Reading a nanobody interface on bacterial riboflavin kinase, one mutant at a time

The target is a bacterial riboflavin kinase, shown here as a sequence that may be a single domain of the protein: MKTDNAVVFGRAVKGLGVSQGFTEIAWVKDQLNSKGKIVPYPGTFNLEVEDPDGLERLKKIRKGKGFEITPEDPSFCSAMCIPVVVEGSVNGVMVIPEVADYPVSKVEIIASCNIRDTLSINDGDLVKLEVTVPDE

The binder is a nanobody, and its starting sequence is: QVQLQESGGGLVEAGGSLRLSCLGSGLISRFPVMGWFRQAPGKEREFVASILTLDGSTNYADSVKGRFTISRDNAKNTVYLQMSSLKPEDTAVYYCAGEVTEAYVVWGQGTQVTVSS

A model of the two together, with the target as the first chain:
Amino acid sequence: MKTDNAVVFGRAVKGLGVSQGFTEIAWVKDQLNSKGKIVPYPGTFNLEVEDPDGLERLKKIRKGKGFEITPEDPSFCSAMCIPVVVEGSVNGVMVIPEVADYPVSKVEIIASCNIRDTLSINDGDLVKLEVTVPDE
Amino acid sequence: QVQLQESGGGLVEAGGSLRLSCLGSGLISRFPVMGWFRQAPGKEREFVASILTLDGSTNYADSVKGRFTISRDNAKNTVYLQMSSLKPEDTAVYYCAGEVTEAYVVWGQGTQVTVSS
């Protein structure tokens, strides 16, 4: 059985230092709460997937079951959010902005806690990500 | 695909002022965050300032607070960085950035700012 189709490993990387902008937007916070039951901790936790098999699994994960958050202002793009668990411990969502050239190897995760502090993760650490099935 | 082009860099004496501009080839309002970064030779690119599109709130690096002001003019599709009380330490290539999320950022080509003592 392909139990690892729902699993990917990525290395923790720094964002650009302005990460809180997206999670500070009212319609983002409201929909993460109403649709995903997440009160977002500011910013995103970022992973880089390096393994070719991992990249293929990531493509499948991005097409998985989730919810869409849609902007109030039509000038912004929507985003797909896919429920995940980080290191088997922290629930969150993987956020995929609906832009044409979104990096194929990048993972951005939003949770209700500071993932780095909660799990004692440092830059470069290999981090396990699993897709969660809401009914399971 | 929006492209960003910076202008307004140059050589200036310490204590002087410059205004940088960032013009988009398409609507910059599509980015939830616009910002300025800078990179000095041999150093990592560092955050300078950001402005949120929805409410105009701003953030600044500690090293530039009180001296730099970021602003936006949607009618001109332009973001500005007003720099004053410039120091030699501000010498760098300055980059405009349009950010959707931390992993998806559109960068400009950069403009050189040189502050002489």

Riboflavin kinase phosphorylates riboflavin (vitamin B2) to make FMN. Residues of both proteins are numbered sequentially along the chains shown, so antibody numbering schemes do not apply.

The site on the target combines a greasy surface with scattered charges. Leu16, Val18, Phe22, Ile25, Phe76, Pro97 and Val99 offer hydrophobic contact, while Glu24, Asp73, Asp101, Lys106 and Glu108 carry charge. In the starting design, the binder's CDR1 and CDR2 lie near Ile25 and Phe76, and its CDR3 runs along Pro97, Tyr102 and Glu108. Framework residues Phe37 and Phe47 touch Val18.

Both the structures and the outcomes described here are computed, not measured; each mutant is judged on its predicted interface. The incumbent is the best design so far, at first the starting design, and every mutant is compared with it.

The first mutant combines p.Arg30His + p.Phe31Gly in CDR1 with p.Val105Pro in CDR3. It ranks lower than the incumbent, which stays. Arg30 and Phe31 only graze the target's Phe76, whereas Val105 packs against Leu16. The model gives no reliable placement for the three new side chains, so the contacts cannot say which mutation does the harm.

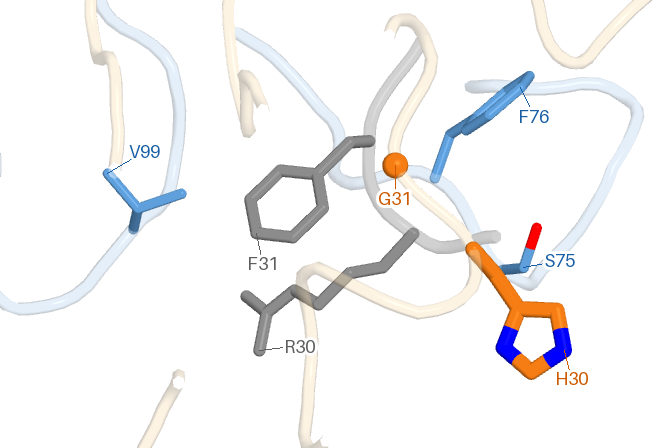
p.Arg30His and p.Phe31Gly laid onto the earlier design's pose, with old side chains gray, new ones orange, and target residues Ser75, Phe76 and Val99 blue. Dashes in these pictures mark polar contacts in a single prediction; some don't hold up in repeat predictions, and the text doesn't count them.

Next come p.Leu52Phe in CDR2 and p.Thr101Met in CDR3. Together they are predicted to impair binding, and the incumbent is kept. Leu52 makes only marginal contact with the target's Glu24, but Thr101 packs on Phe22, Pro97 and Glu108 and hydrogen-bonds to Glu108. Methionine's side chain cannot replace that hydrogen bond, which may contribute to the loss, though the pair is not separated.

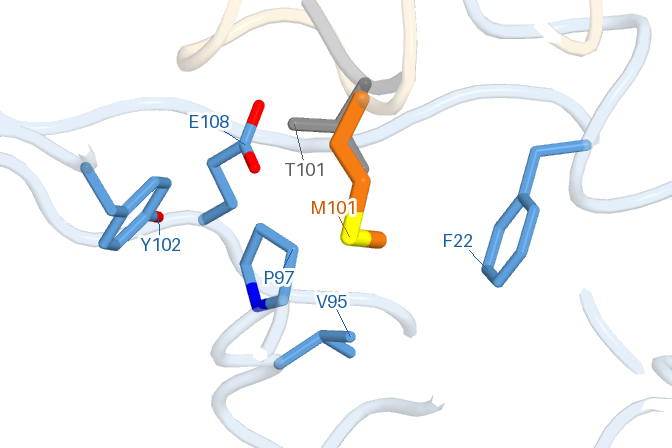
p.Thr101Met beside target residues Phe22, Val95, Pro97, Tyr102 and Glu108.

The following mutant carries p.Thr101Phe + p.Val105Ile, both in CDR3. It is expected to reduce affinity, so the incumbent stands. Thr101 again gives up a side chain able to hydrogen-bond to the target's Glu108, a plausible part of the cost. Val105 starts out packed on Leu16, but neither replacement is placed with confidence, and the effect of isoleucine alone remains unknown.

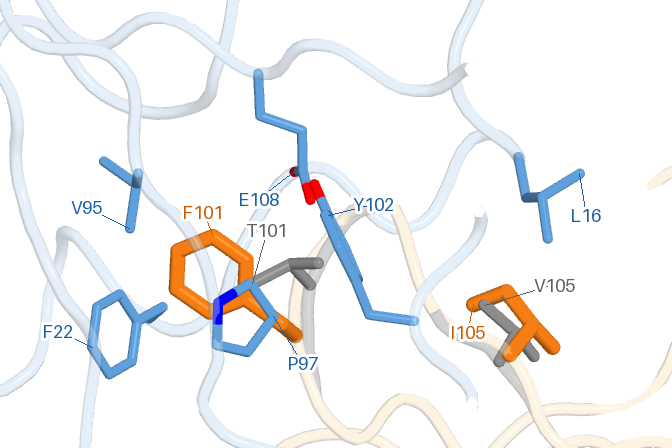
p.Thr101Phe and p.Val105Ile with target residues Leu16, Phe22, Val95, Pro97, Tyr102 and Glu108.

A single mutation, p.Phe31Tyr in CDR1, comes next. Its predicted binding is essentially unchanged, and the incumbent is retained. Phenylalanine and tyrosine both just brush the target's Phe76. With so little contact at stake, the added hydroxyl probably has little to act on.

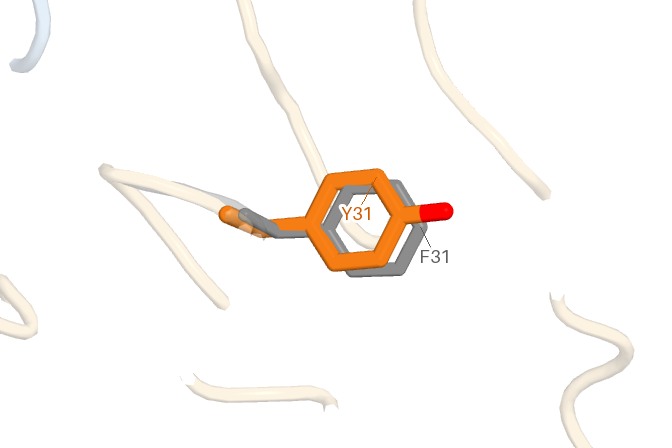
p.Phe31Tyr, with no target residue close enough to be drawn.

Another single mutation, p.Val100Thr, falls in CDR3. It ranks far lower, and the incumbent remains. Val100 packs on the target's Pro97; the position of the new threonine is uncertain. The two side chains are similar in size, so the likely problem is a polar group where the surface favors a hydrophobic one.

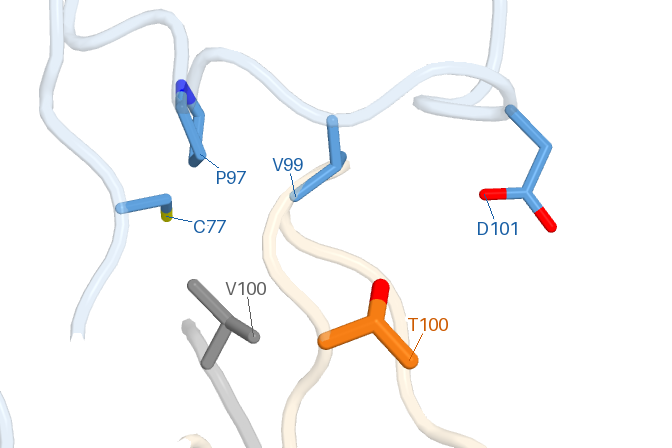
p.Val100Thr laid onto the earlier design's pose, near target residues Cys77, Pro97, Val99 and Asp101.

At the end of the CDR3 contact region, p.Val105Leu is tested alone. It is predicted to improve binding and becomes the incumbent. Leucine keeps the packing on the target's Leu16, and its larger hydrophobic side chain may fill that contact better. Elsewhere, binder Arg30 gains a salt bridge with Asp73 and packs on Phe76, while Glu102 hydrogen-bonds to the backbone of Thr44. In exchange, Val33 loses Gly21 and Leu54 loses Phe76.

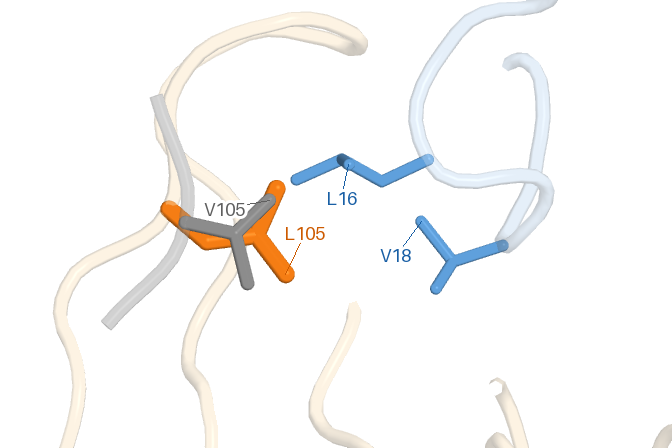
p.Val105Leu beside target residues Leu16 and Val18.

On this new background, p.Phe31Ser + p.Ser50Thr + p.Tyr104Phe are combined. The mutant ranks far lower, and the incumbent holds. Phe31 and Ser50 have only slight contacts, with the target's Phe76 and Val18. Tyr104 does more, packing on Val99, Asp101, Tyr102 and Pro103 and hydrogen-bonding to Asp101. None of the replacements is modelled reliably, so the large loss cannot be assigned to any one of them.

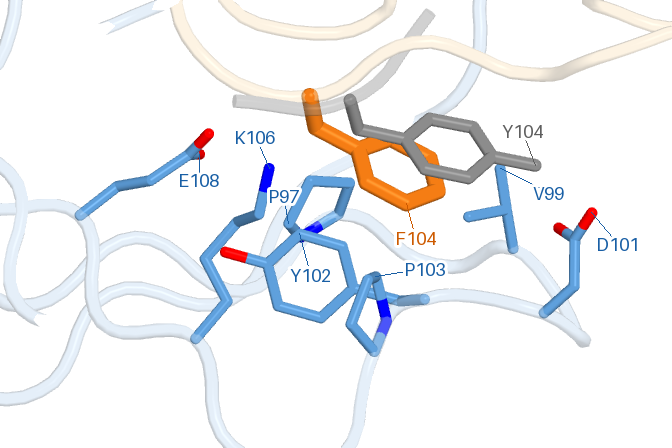
p.Tyr104Phe with target residues Pro97, Val99, Asp101, Tyr102, Pro103, Lys106 and Glu108.

The mutation p.Val33Met lengthens a CDR1 side chain. Its predicted affinity is about the same, so the incumbent is not replaced. Valine packs on the target's Val18; methionine reaches both Val18 and Ser19. Binder Val2 and Phe31 also gain packing on Phe76, while Tyr104 loses Pro103. These modest gains and losses may roughly cancel.

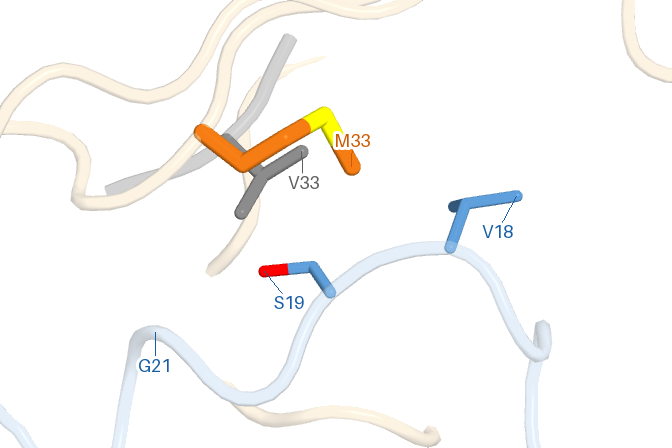
p.Val33Met beside target residues Val18, Ser19 and Gly21.

Now p.Phe31Val in CDR1 is joined by p.Asp55Ser in CDR2. The pair is expected to enhance affinity and becomes the incumbent. Yet Val31 touches the target's Phe76 as lightly as Phe31 did, and residue 55 has no lasting target contact before or after. The visible gains are nearby: Pro32 packs on Phe22, Thr53 on Phe76 and Leu54 on Ile25. The contacts do not show which mutation brings them about.

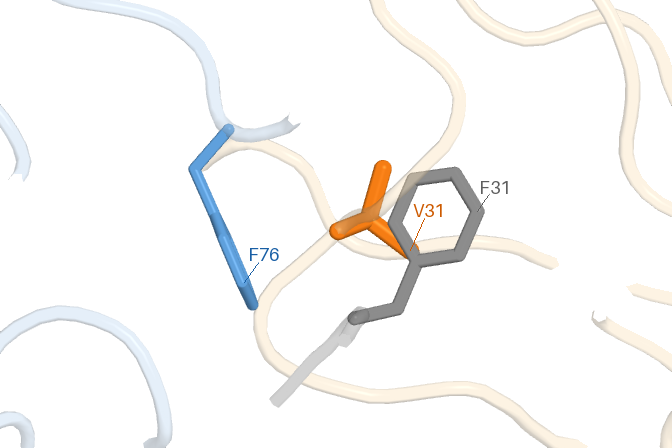
p.Phe31Val near target residue Phe76.

The next mutant contains p.Arg30Asn + p.Ser50Tyr + p.Tyr104Asp. Binding is predicted to be severely impaired, and the incumbent survives. Arg30 has a salt bridge with the target's Asp73, a backbone hydrogen bond with Ser75 and packing on Ser75 and Phe76. Tyr104 packs on Val99, Asp101, Tyr102 and Pro103. Neutral asparagine cannot keep the salt bridge, one likely cost among several, but the new side chains have no dependable pose.

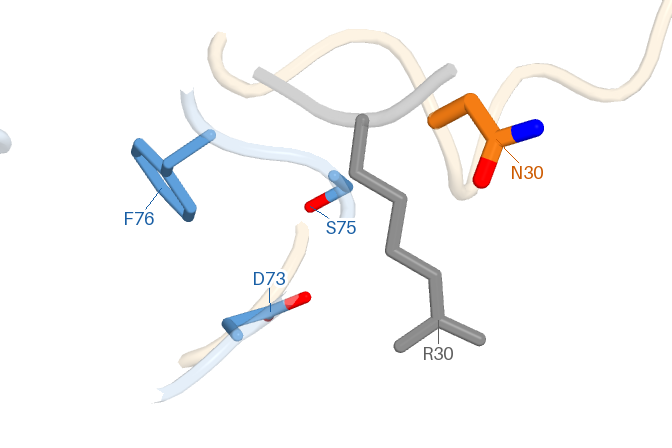
p.Arg30Asn with target residues Asp73, Ser75 and Phe76.

Two mutations follow, p.Pro32Asn in CDR1 and p.Tyr104Asp in CDR3. This mutant also ranks far lower, leaving the incumbent in place. Pro32 packs on the target's Phe22, Ile25 and Phe76, and Tyr104 on the Val99 to Pro103 stretch. Each mutation puts a polar or charged group where there was hydrophobic or aromatic packing, a plausible source of the loss, although their shares are unknown.

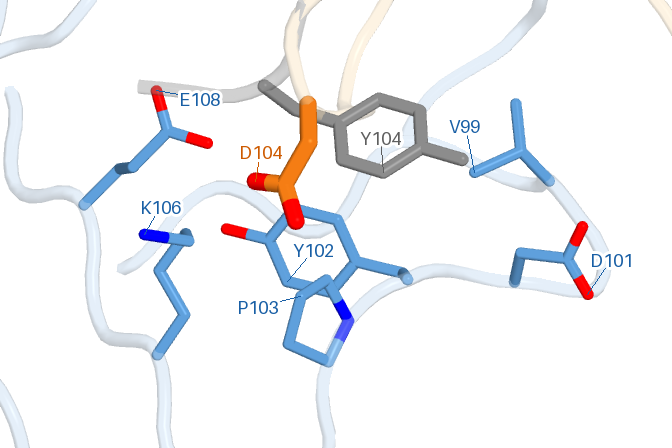
p.Tyr104Asp laid onto the earlier design's pose, near target residues Val99, Asp101, Tyr102, Pro103, Lys106 and Glu108.

In CDR3, p.Glu99His is paired with p.Tyr104Arg. The predicted loss of binding is large, and the incumbent stays. Glu99 packs on the target's Gly17, and its side chain hydrogen-bonds to the backbone of Val18. Tyr104 supplies its usual aromatic packing. Arginine might have been expected to suit nearby Asp101, but charge alone apparently does not make up for what the pair removes.

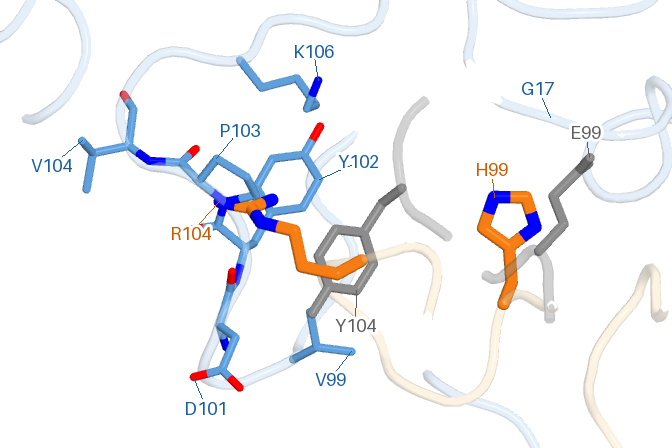
p.Glu99His and p.Tyr104Arg laid onto the earlier design's pose, with target residues Gly17, Val99, Asp101, Tyr102, Pro103, Val104 and Lys106.

A lone mutation, p.Ala103Asp, gives an instructive comparison. It ranks far lower, and the incumbent is unchanged. Even so, the model shows more contacts: aspartate forms a salt bridge with the target's Lys106 and hydrogen bonds to Asn46 and the backbone of Leu16. Binder Ile28 and Ser29 lose contacts with Phe76, Cys77 and Ser75. This tally does not explain so large a drop; repulsion from nearby Glu108 is one possibility.

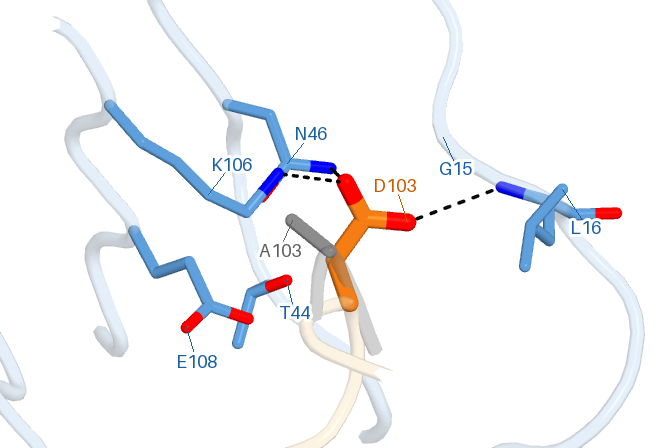
p.Ala103Asp among target residues Gly15, Leu16, Thr44, Asn46, Lys106 and Glu108.

The next combination is p.Ser50Asn + p.Leu52Arg in CDR2 with p.Tyr104Phe in CDR3. It ranks higher and is the new incumbent. Arg52 packs on the target's Glu24 and forms a salt bridge with it, where Leu52 only grazed Ser19; this pairing of opposite charges may help. Asn50 remains a light contact, and Phe104 keeps all of tyrosine's packing. Glu102 loses backbone hydrogen bonds with Leu16 and Glu108, and the three mutations are not separated.

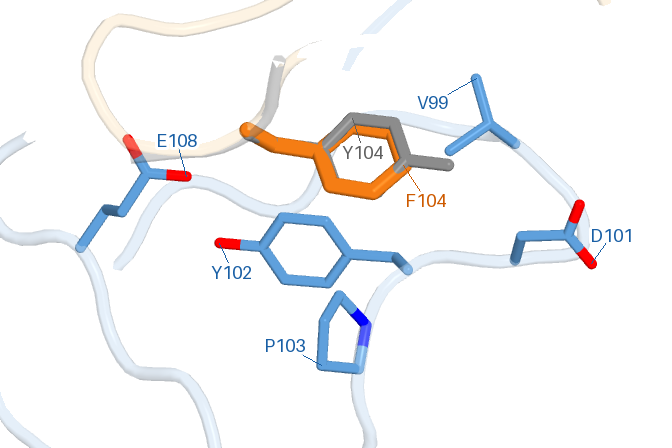
p.Tyr104Phe with target residues Val99, Asp101, Tyr102, Pro103 and Glu108.

Three side chains are then cut back by p.Arg52Gly + p.Leu54Gly + p.Glu102Ser. Predicted binding falls sharply, and the incumbent continues. The mutations remove Arg52's salt bridge with the target's Glu24, Leu54's packing on Ile25 and Phe76, and a Glu102 side chain that packs on Gly43 and hydrogen-bonds to Thr44. Losing so much side chain at once is a reasonable explanation, without a ranking of the three.

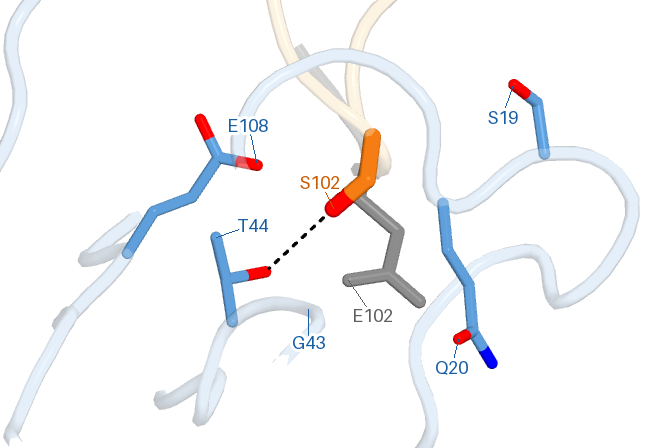
p.Glu102Ser with target residues Ser19, Gln20, Gly43, Thr44 and Glu108.

At the start of CDR1, p.Ile28Thr + p.Ser29Thr are introduced together. The mutant ranks level with the incumbent, which is kept. Residue 28 still packs on the target's Phe76 and Cys77, and residue 29 keeps its backbone hydrogen bond with Ser75. Retaining these contacts probably accounts for the small effect.

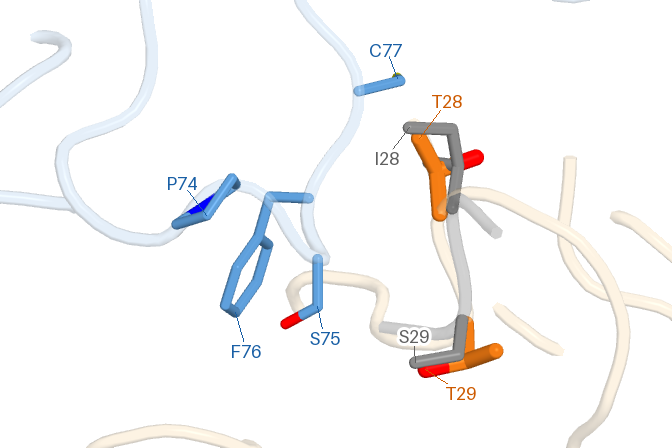
p.Ile28Thr and p.Ser29Thr with target residues Pro74, Ser75, Phe76 and Cys77.

The mutation p.Leu54Gly now appears by itself. It is predicted to impair binding, and the incumbent is not displaced. Leu54 packs on the target's Ile25 and Phe76; glycine makes no steady contact. The simplest inference is that the missing hydrophobic side chain is itself costly.

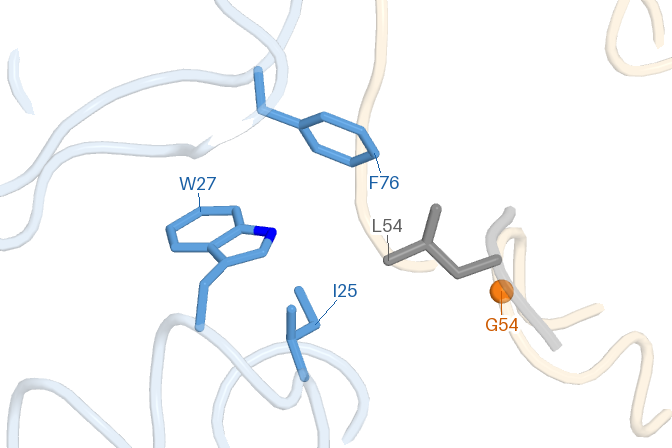
p.Leu54Gly near target residues Ile25, Trp27 and Phe76.

Finally, p.Pro32Ser is combined with p.Ala103Met + p.Leu105Val. The mutant ranks far lower, so the incumbent stands. Pro32 packs on the target's Phe22, Ile25 and Phe76, Ala103 on Asn46 and Glu108, and Leu105 on Leu16. None of the new side chains settles into a trustworthy position. Less hydrophobic contact at residues 32 and 105 may contribute, but the blame cannot be divided.

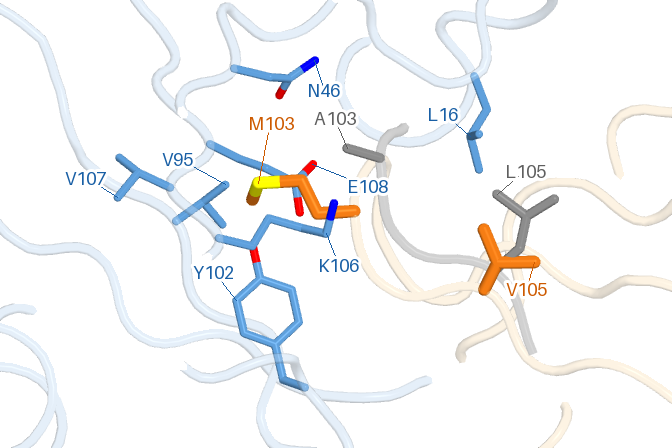
p.Ala103Met and p.Leu105Val laid onto the earlier design's pose, with target residues Leu16, Asn46, Val95, Tyr102, Lys106, Val107 and Glu108.

The overall best is therefore the mutant that introduced Asn50, Arg52 and Phe104, which also carries Val31, Ser55 and Leu105 from earlier steps. It is predicted to bind far better than the starting design, with moderate confidence in its modelled interface. Its sequence is: QVQLQESGGGLVEAGGSLRLSCLGSGLISRVPVMGWFRQAPGKEREFVANIRTLSGSTNYADSVKGRFTISRDNAKNTVYLQMSSLKPEDTAVYYCAGEVTEAFLVWGQGTQVTVSS

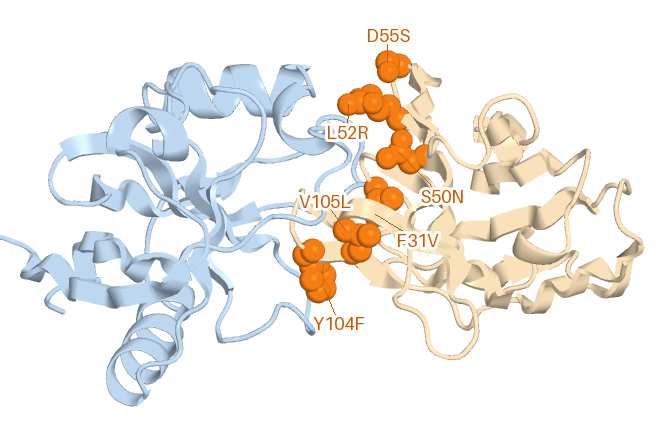
The whole final complex, with the target pale blue, the binder pale orange, and side chains that differ from the start shown as orange spheres.

Taken together, the predictions favor a binder that meets this target's greasy patches with hydrophobic side chains and saves charge for specific partners. The clearest evidence comes from single mutations. Position 100 favors valine against Pro97 over threonine, position 54 favors leucine against Ile25 and Phe76 over glycine, and position 105 favors leucine over valine against Leu16. Position 103 favors small alanine over aspartate, even though aspartate appears to gain contacts.

Other lessons are more tentative because mutations came together. Position 32 seems to suit proline, position 101 a threonine that can hydrogen-bond to Glu108, and position 102 a glutamate that can reach Thr44. An aromatic residue looks suitable at 104: phenylalanine appears in both a poor combination and the best design, while every combination with aspartate or arginine there fares badly. Arginine at 52 is promising opposite Glu24. Positions 28, 29, 31 and 33 tolerate at least some conservative changes. The predictions advise against polar or charged replacements in the hydrophobic contacts, against trimming side chains that hold them, and against treating a longer list of contacts as proof of a better binder.